# Designing a minibinder for a PqqD family protein from Halioglobus sp.

Target: MPEAESRDRIALSSRLRHRAVGDEGVLVHLDSGRVIVVNEVGLFIIQQLAKPISRADLVQAVVDEFEVGPQEAERDMECFLDELGGEQLLAADATDPVQ

Starting binder: HRPAHHPPMMFKIDPNDPEIFMRYLRQLMNGEITLLEFLMRLMAEGIKVEGFTEETPRALAAR

Co-folded model of the target and the binder:
């Protein structure tokens, strides 16, 4: 059985490109041409997602970088990640790559 | 320094005319216009920008 599990890690879709513009970020999905612009906190999260990272580590990184409480950061992260997933900006499950 | 608290925000853009969109995107990436100017110019061209509210100019200026 090949290993199919890792820590529950999240990463950006390989089809997404992003660039910092000042403190904000611009994201482009290469397949749809959809453009997403994110604020400073959003850009920070996107930069952390450039490599696989757990949800817990993402929340901690936000708490460490910004003046925000951990419960608020966790709620904000849940909402933001849900939006990213709904726009197909996150990598698909590692066991079934998306075309 | 830890920047002022803001939730993560995203603005979703569904360009109707790719040529106009790419023109302003190049200006943004080259530093010729700010992000706020970029969004406002897109909206002036009739391009839908989801997530833009009355609070957006203040939020983008408060970095």
């Amino acid at each position: 059985m090949p290993e199919a599990e890792s820590r529950d890690r999240i990463a950006l879709s390989s089809r997404l490109r992003h660039r910092a513009v000042g403190d904000e970020g611009v994201l482009v999905h290469l397949d749809s041409g959809r453009v997403i612009v994110v604020n400073e906190v959003g850009l920070f999260i996107i930069q952390q997602l450039a490599k696989p990272i757990s949800r817990a580590d993402l929340v901690q990184a936000v708490v460490d970088e910004f003046e925000v409480g951990p419960q608020e950061a966790e709620r904000d992260m849940e909402c933001f990640l849900d939006e990213l997933g709904g726009e197909q900006l996150l990598a698909a499950d590692a066991t079934d790559p998306v075309q | 320094h830890r920047p002022a608290h803001h939730p993560p925000m995203m603005f979703k853009i569904d360009p109707n005319d790719p040529e106009i969109f790419m023109r302003y995107l190049r200006q943004l990436m080259n530093g010729e216009i700010t992000l706020l100017e970029f969004l406002m110019r897109l909206m002036a061209e009739g391009i839908k920008v989801e997530g833009f509210t009355e609070e957006t100019p203040r939020a983008l200026a408060a970095r």

All structures and binding effects here are computed, not measured.

## The N-terminal loop and first helix

Does p.His5Tyr with p.Ile13Met make a better binder than the starting design?

Prediction: yes, and this mutant becomes the parent, the design to beat. In the binder's N-terminal loop, His5 touches target Val68 and hydrogen-bonds to Glu72. The larger Tyr5 touches both, adds Val41, Val62 and Phe66, and hydrogen-bonds to Asp76 instead. Met13, in the binder's strand, keeps isoleucine's contacts with target Val35 and Val37. Tyrosine's wider hydrophobic coverage is the likelier explanation, though the substitutions arrive together.

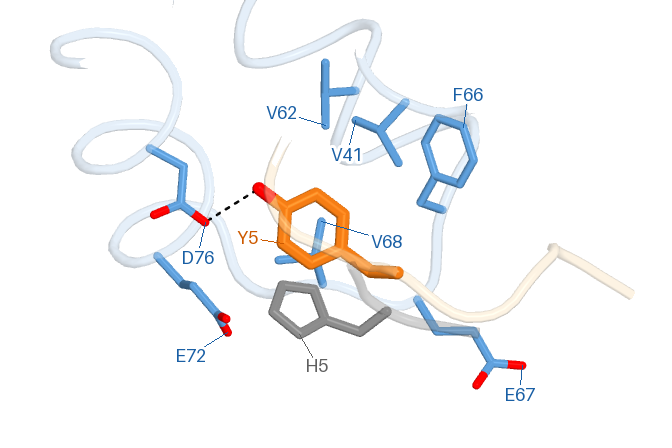
Binder p.His5Tyr, old side chain gray and new orange, with target Val41, Phe66, Glu72 and Asp76 among the blue residues. Here and below, any dashes link polar atoms that lie close in one sampled model; some don't hold up in repeat predictions, and the text doesn't count them.

Is p.His6Met with p.Leu28Trp a gain or a loss?

Prediction: seemingly a gain, and both carry forward. Loop residue 6 only grazes the target either way. In the first helix, Leu28 reaches just target Val21, while Trp28 also covers Val26 and Val37 and hydrogen-bonds to Glu24. A broad ring with an NH donor plausibly suits valines bordered by an acid.

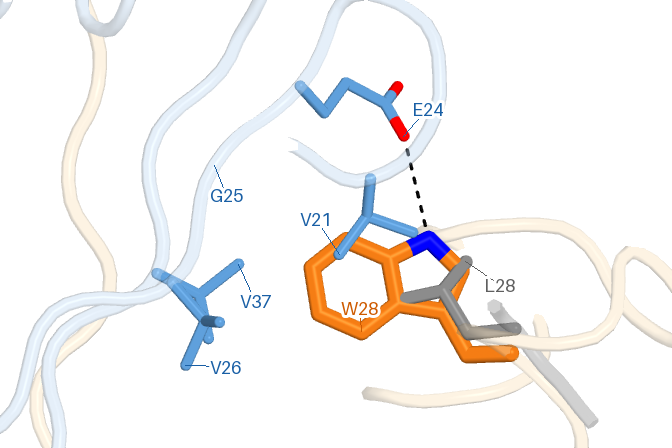
Binder p.Leu28Trp with target Val21, Glu24, Val26 and Val37.

## The strand and second helix

How would affinity compare with p.Met10Val and p.Phe38Val?

Prediction: far lower, with no reliable bound structure, so the parent stays. The strand's Met10 lies against target Ile36, Phe80, Glu83 and Leu84, which valine may be too short to span. Phe38, in the second helix, hardly meets the target, but shrinking it could disturb the binder's fold.

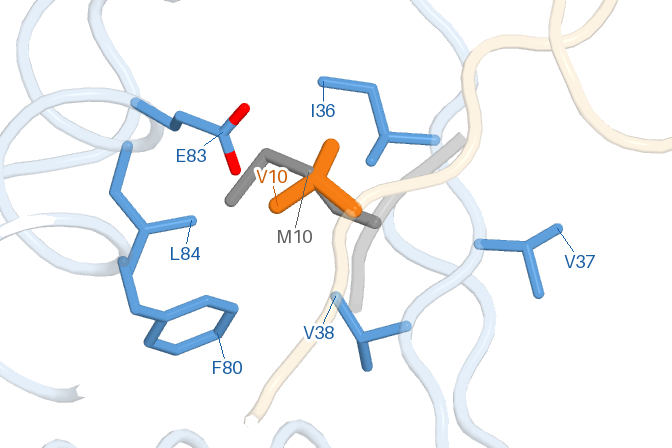
Binder p.Met10Val with target Ile36, Phe80, Glu83 and Leu84.

What should p.Met9Phe, p.Phe11Asp and p.Leu35Lys do to binding?

Prediction: probably weaken it greatly; no dependable complex emerges, and all three are dropped. In the parent, the backbones of Met9 and Phe11 pair with target Asn39 and Val37, and helical Leu35 rests on target Glu24 and Val37. Two new charges near that valine could be costly.

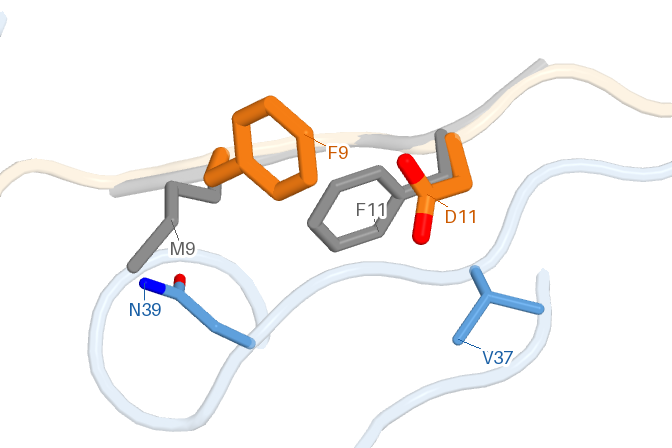
Binder p.Met9Phe and p.Phe11Asp with target Val37 and Asn39.

Keep or cut p.Leu35Trp with p.Phe38Ile?

Prediction: cut, as binding worsens sharply and the model cannot place the binder confidently. Tryptophan may crowd leucine's spot beside target Glu24 and Val37, or the binder may again miss Phe38.

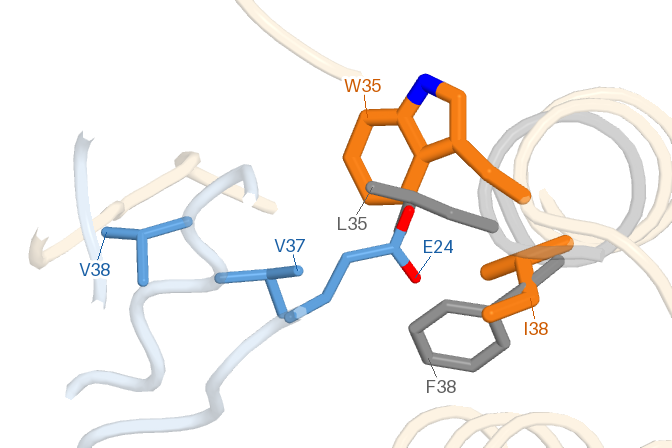
Binder p.Leu35Trp and p.Phe38Ile, overlaid on the parent's pose, with target Glu24, Val37 and Val38.

Does p.Leu35Met alone do anything?

Prediction: yes, it strengthens binding, giving a new parent. Met35 touches the same target residues, Glu24 and Val37, and the binder's Arg63 gains a salt bridge to target Asp23. A flexible, uncharged chain may simply fit better here.

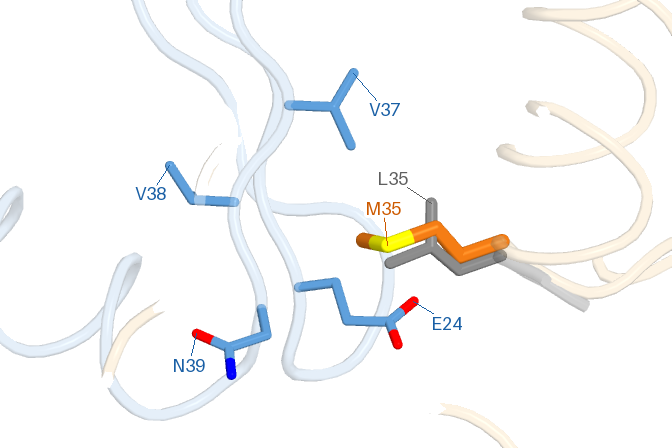
Binder p.Leu35Met with target Glu24, Val37 and Asn39.

## The loop backbone and strand pairing

Is the mutant with p.His1Gln and p.Pro3Ser a better binder?

Prediction: yes, and it takes over as parent. Residue 1 has no lasting contact in either form. Ser3 keeps proline's contact with target Phe66 and backbone bond to Glu67, and adds a backbone bond to Glu65, plausibly through the NH that proline lacks. Nearby, binder Arg2 gains a bond to target Val68's backbone, and Tyr5 trades Val62 for Glu67.

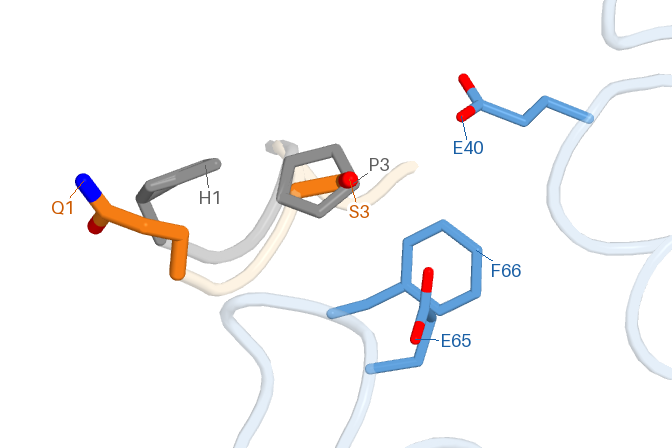
Binder p.Pro3Ser and p.His1Gln with target Glu40, Glu65 and Phe66.

Is p.Tyr5His with p.Met13Ile a gain or a loss?

Prediction: seemingly a loss, so Tyr5 and Met13 stay. His5 retreats to target Val68 and Glu72, giving up Val41, Phe66, Glu67 and the Asp76 hydrogen bond. Ile13 keeps its backbone bond to target Val35 but loses the packing there, and binder Arg2 loses several contacts. Tyrosine may help anchor the whole loop.

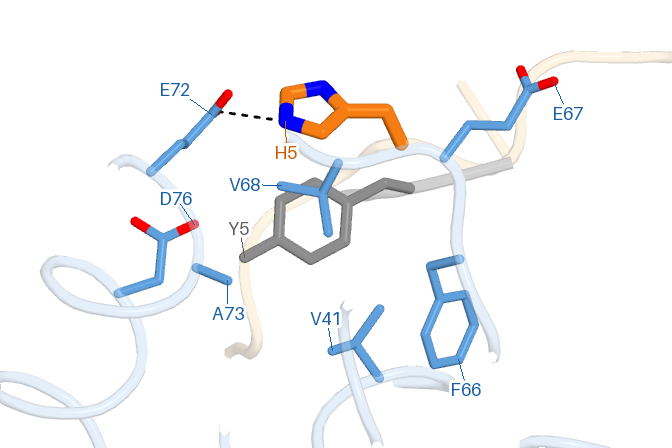
Binder p.Tyr5His with target Val41, Phe66, Val68, Glu72 and Asp76.

How would affinity compare with p.Phe11Met and p.Glu50Met?

Prediction: much lower, with no trustworthy docked structure; neither is kept. The parent's Phe11 pairs with target Val37, while its loop residue Glu50 forms a salt bridge with target Arg34, despite lying near the like-charged Glu87. Losing the ring, the bridge or both could be responsible.

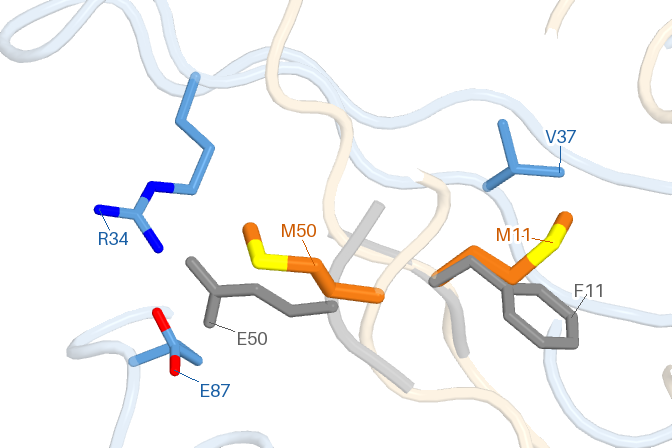
Binder p.Phe11Met and p.Glu50Met with target Arg34, Val37 and Glu87.

What should p.Pro8Ile with p.Phe11Val do to binding?

Prediction: probably weaken it, leaving the parent in place. Like proline, loop residue Ile8 nestles against target Val41, Ile45, Asp76 and Phe80, and Val11 keeps the backbone bond to Val37. Binder Lys12 even gains a salt bridge to target Glu83, and Leu39 reaches Val37. The contacts do not explain the loss.

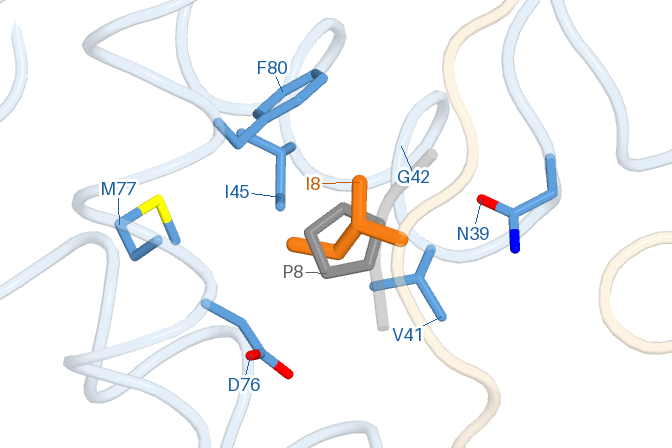
Binder p.Pro8Ile with target Val41, Ile45, Asp76 and Phe80.

## The rim and the strand's surroundings

Keep or cut p.Ala4Met, p.Asn16Gly and p.Pro57Tyr?

Prediction: keep; binding improves, and all three join the parent. Loop residue 4 only brushes target Phe66 and Glu67, while residue 16 in a loop and 57 in the third helix make no steady contact. Elsewhere, Tyr5 regains target Val62, Phe11 settles against Val37 and Met35 reaches Asn39, suggesting an indirect effect.

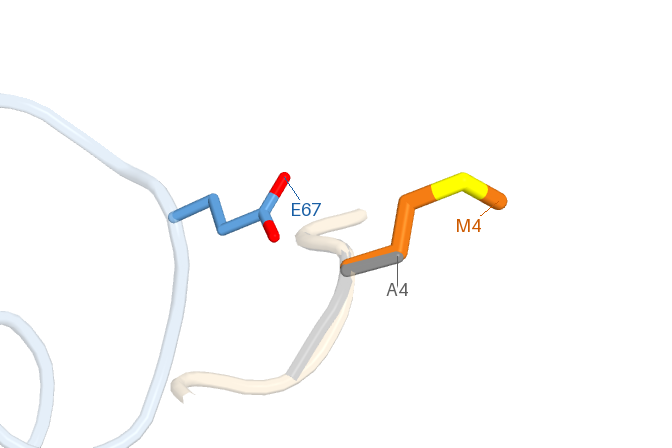
Binder p.Ala4Met with target Glu67.

Do p.Met6Arg, p.Phe11Met and p.Met29Tyr do anything to binding?

Prediction: yes, they weaken it severely and are discarded. Arg6 remains peripheral, Met11 keeps its contacts with target Val37, and Tyr29 in the first helix retains target Arg19 and Val21, adding a hydrogen bond to Arg19. However, the binder's Met9 loses packing with target Asn39, Asp14 its salt bridge to Arg34, and Pro15 its contact with Val35. The strand seems to sit less snugly, perhaps for want of Phe11.

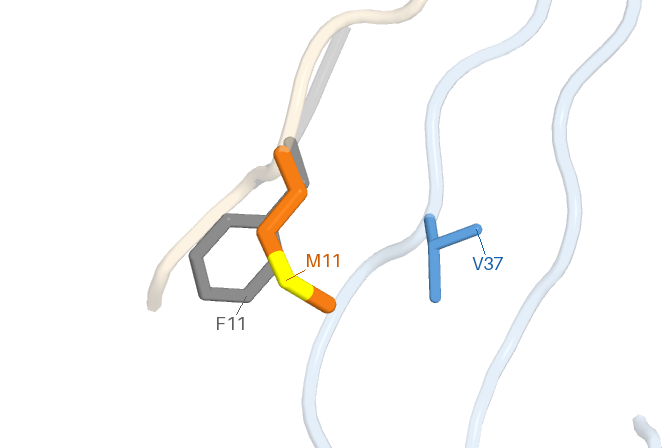
Binder p.Phe11Met with target Val37.

Does p.Met6Ile make a better binder?

Prediction: no, the two are on par, and Met6 stays. Either side chain merely skims target Asn39 and Val41. Binder Met13 loses its contact with target Val37, at no apparent cost.

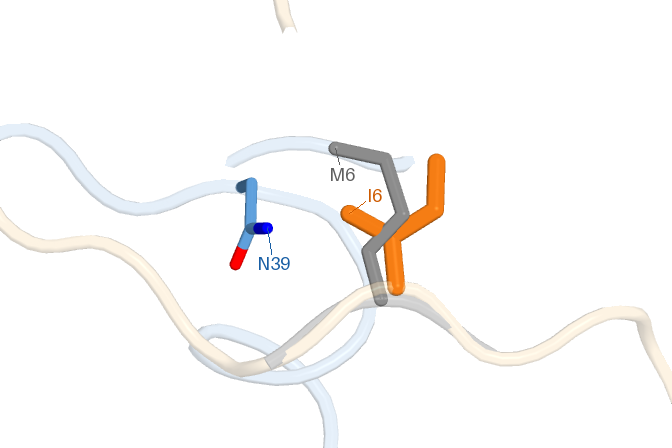
Binder p.Met6Ile with target Asn39.

Is p.Arg2Lys a gain or a loss?

Prediction: seemingly a wash, so Arg2 remains. Arginine hydrogen-bonds to the backbone of target Val63, Phe66 and Val68. Lysine keeps only the Val63 bond, but still lies along Glu65, Phe66 and Glu67 and adds Asp64. A long, positive side chain may be enough for this acidic stretch.

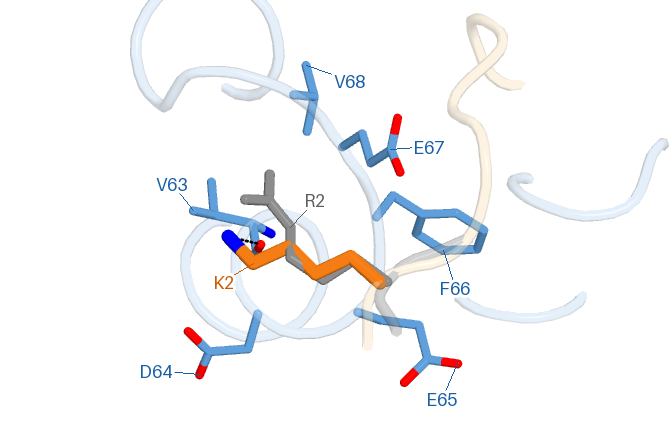
Binder p.Arg2Lys with target Val63, Asp64, Glu65, Phe66, Glu67 and Val68.

## The patch around target Phe80

How would affinity compare with p.Pro8Ile and p.Arg63His?

Prediction: roughly unchanged, and the parent stands. Ile8 again matches proline's contacts with target Val41, Ile45, Asp76 and Phe80. The binder's terminal Arg63 now scarcely reaches the target, and histidine makes no steady contact. Since Ile8 seems tolerated, p.Phe11Val is the likelier cause of the earlier loss, although the parents differ.

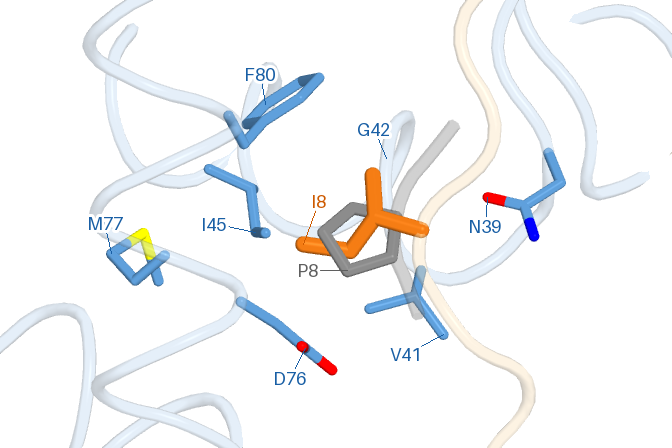
Binder p.Pro8Ile with target Val41, Ile45, Asp76 and Phe80.

What should p.Pro8Tyr, p.Met10Tyr and p.Trp28Val do to binding?

Prediction: probably weaken it drastically, and none is kept. The binder shifts on the target. Tyr8 holds proline's contacts and adds target Asn39, but Tyr10 leaves the Phe80 patch for Glu24, Val37, Val38 and Asn39, with binder Met9 moving in instead. Val28 retains only target Val21, and Arg2 loses part of its grip. The bulky rings may push the strand out of register.

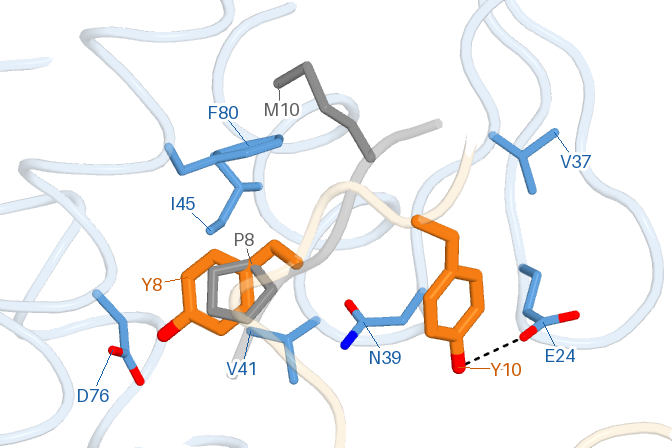
Binder p.Pro8Tyr and p.Met10Tyr with target Glu24, Val37, Asn39 and Phe80.

## What the target wants

The best design overall is the parent left after p.Ala4Met, p.Asn16Gly and p.Pro57Tyr: QRSMYMPPMMFKMDPGDPEIFMRYLRQWMNGEITMLEFLMRLMAEGIKVEGFTEETYRALAAR

It is predicted to bind far better than the starting design, with a confidently modelled interface.

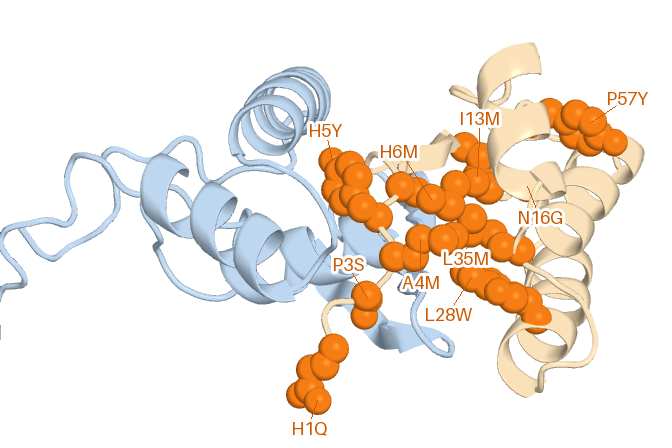
The final complex, target pale blue and binder pale orange, with side chains that differ from the start as orange spheres.

The predictions favor a binder strand whose residues 9, 11 and 13 pair with the backbone of target Asn39, Val37 and Val35. Beside it, they favor a compact hydrophobic residue at 8 and a long one, methionine, at 10, both against target Phe80. The design also pairs Lys12 with target Glu87, and Asp14 and Glu50 with Arg34.

In the binder's N-terminal loop, they favor arginine or lysine at 2, serine's backbone NH at 3, and tyrosine at 5 to reach from target Phe66 to Asp76. In its helices, they favor tryptophan at 28 and methionine at 35, over target Glu24 and Val37. Position 6 accepts methionine or isoleucine.

They argue against replacing the binder's Met10, Phe11 or Phe38, shrinking Trp28, or putting lysine or tryptophan at 35. Every mutant that does so is predicted to bind worse, though each carries other substitutions that may share the blame.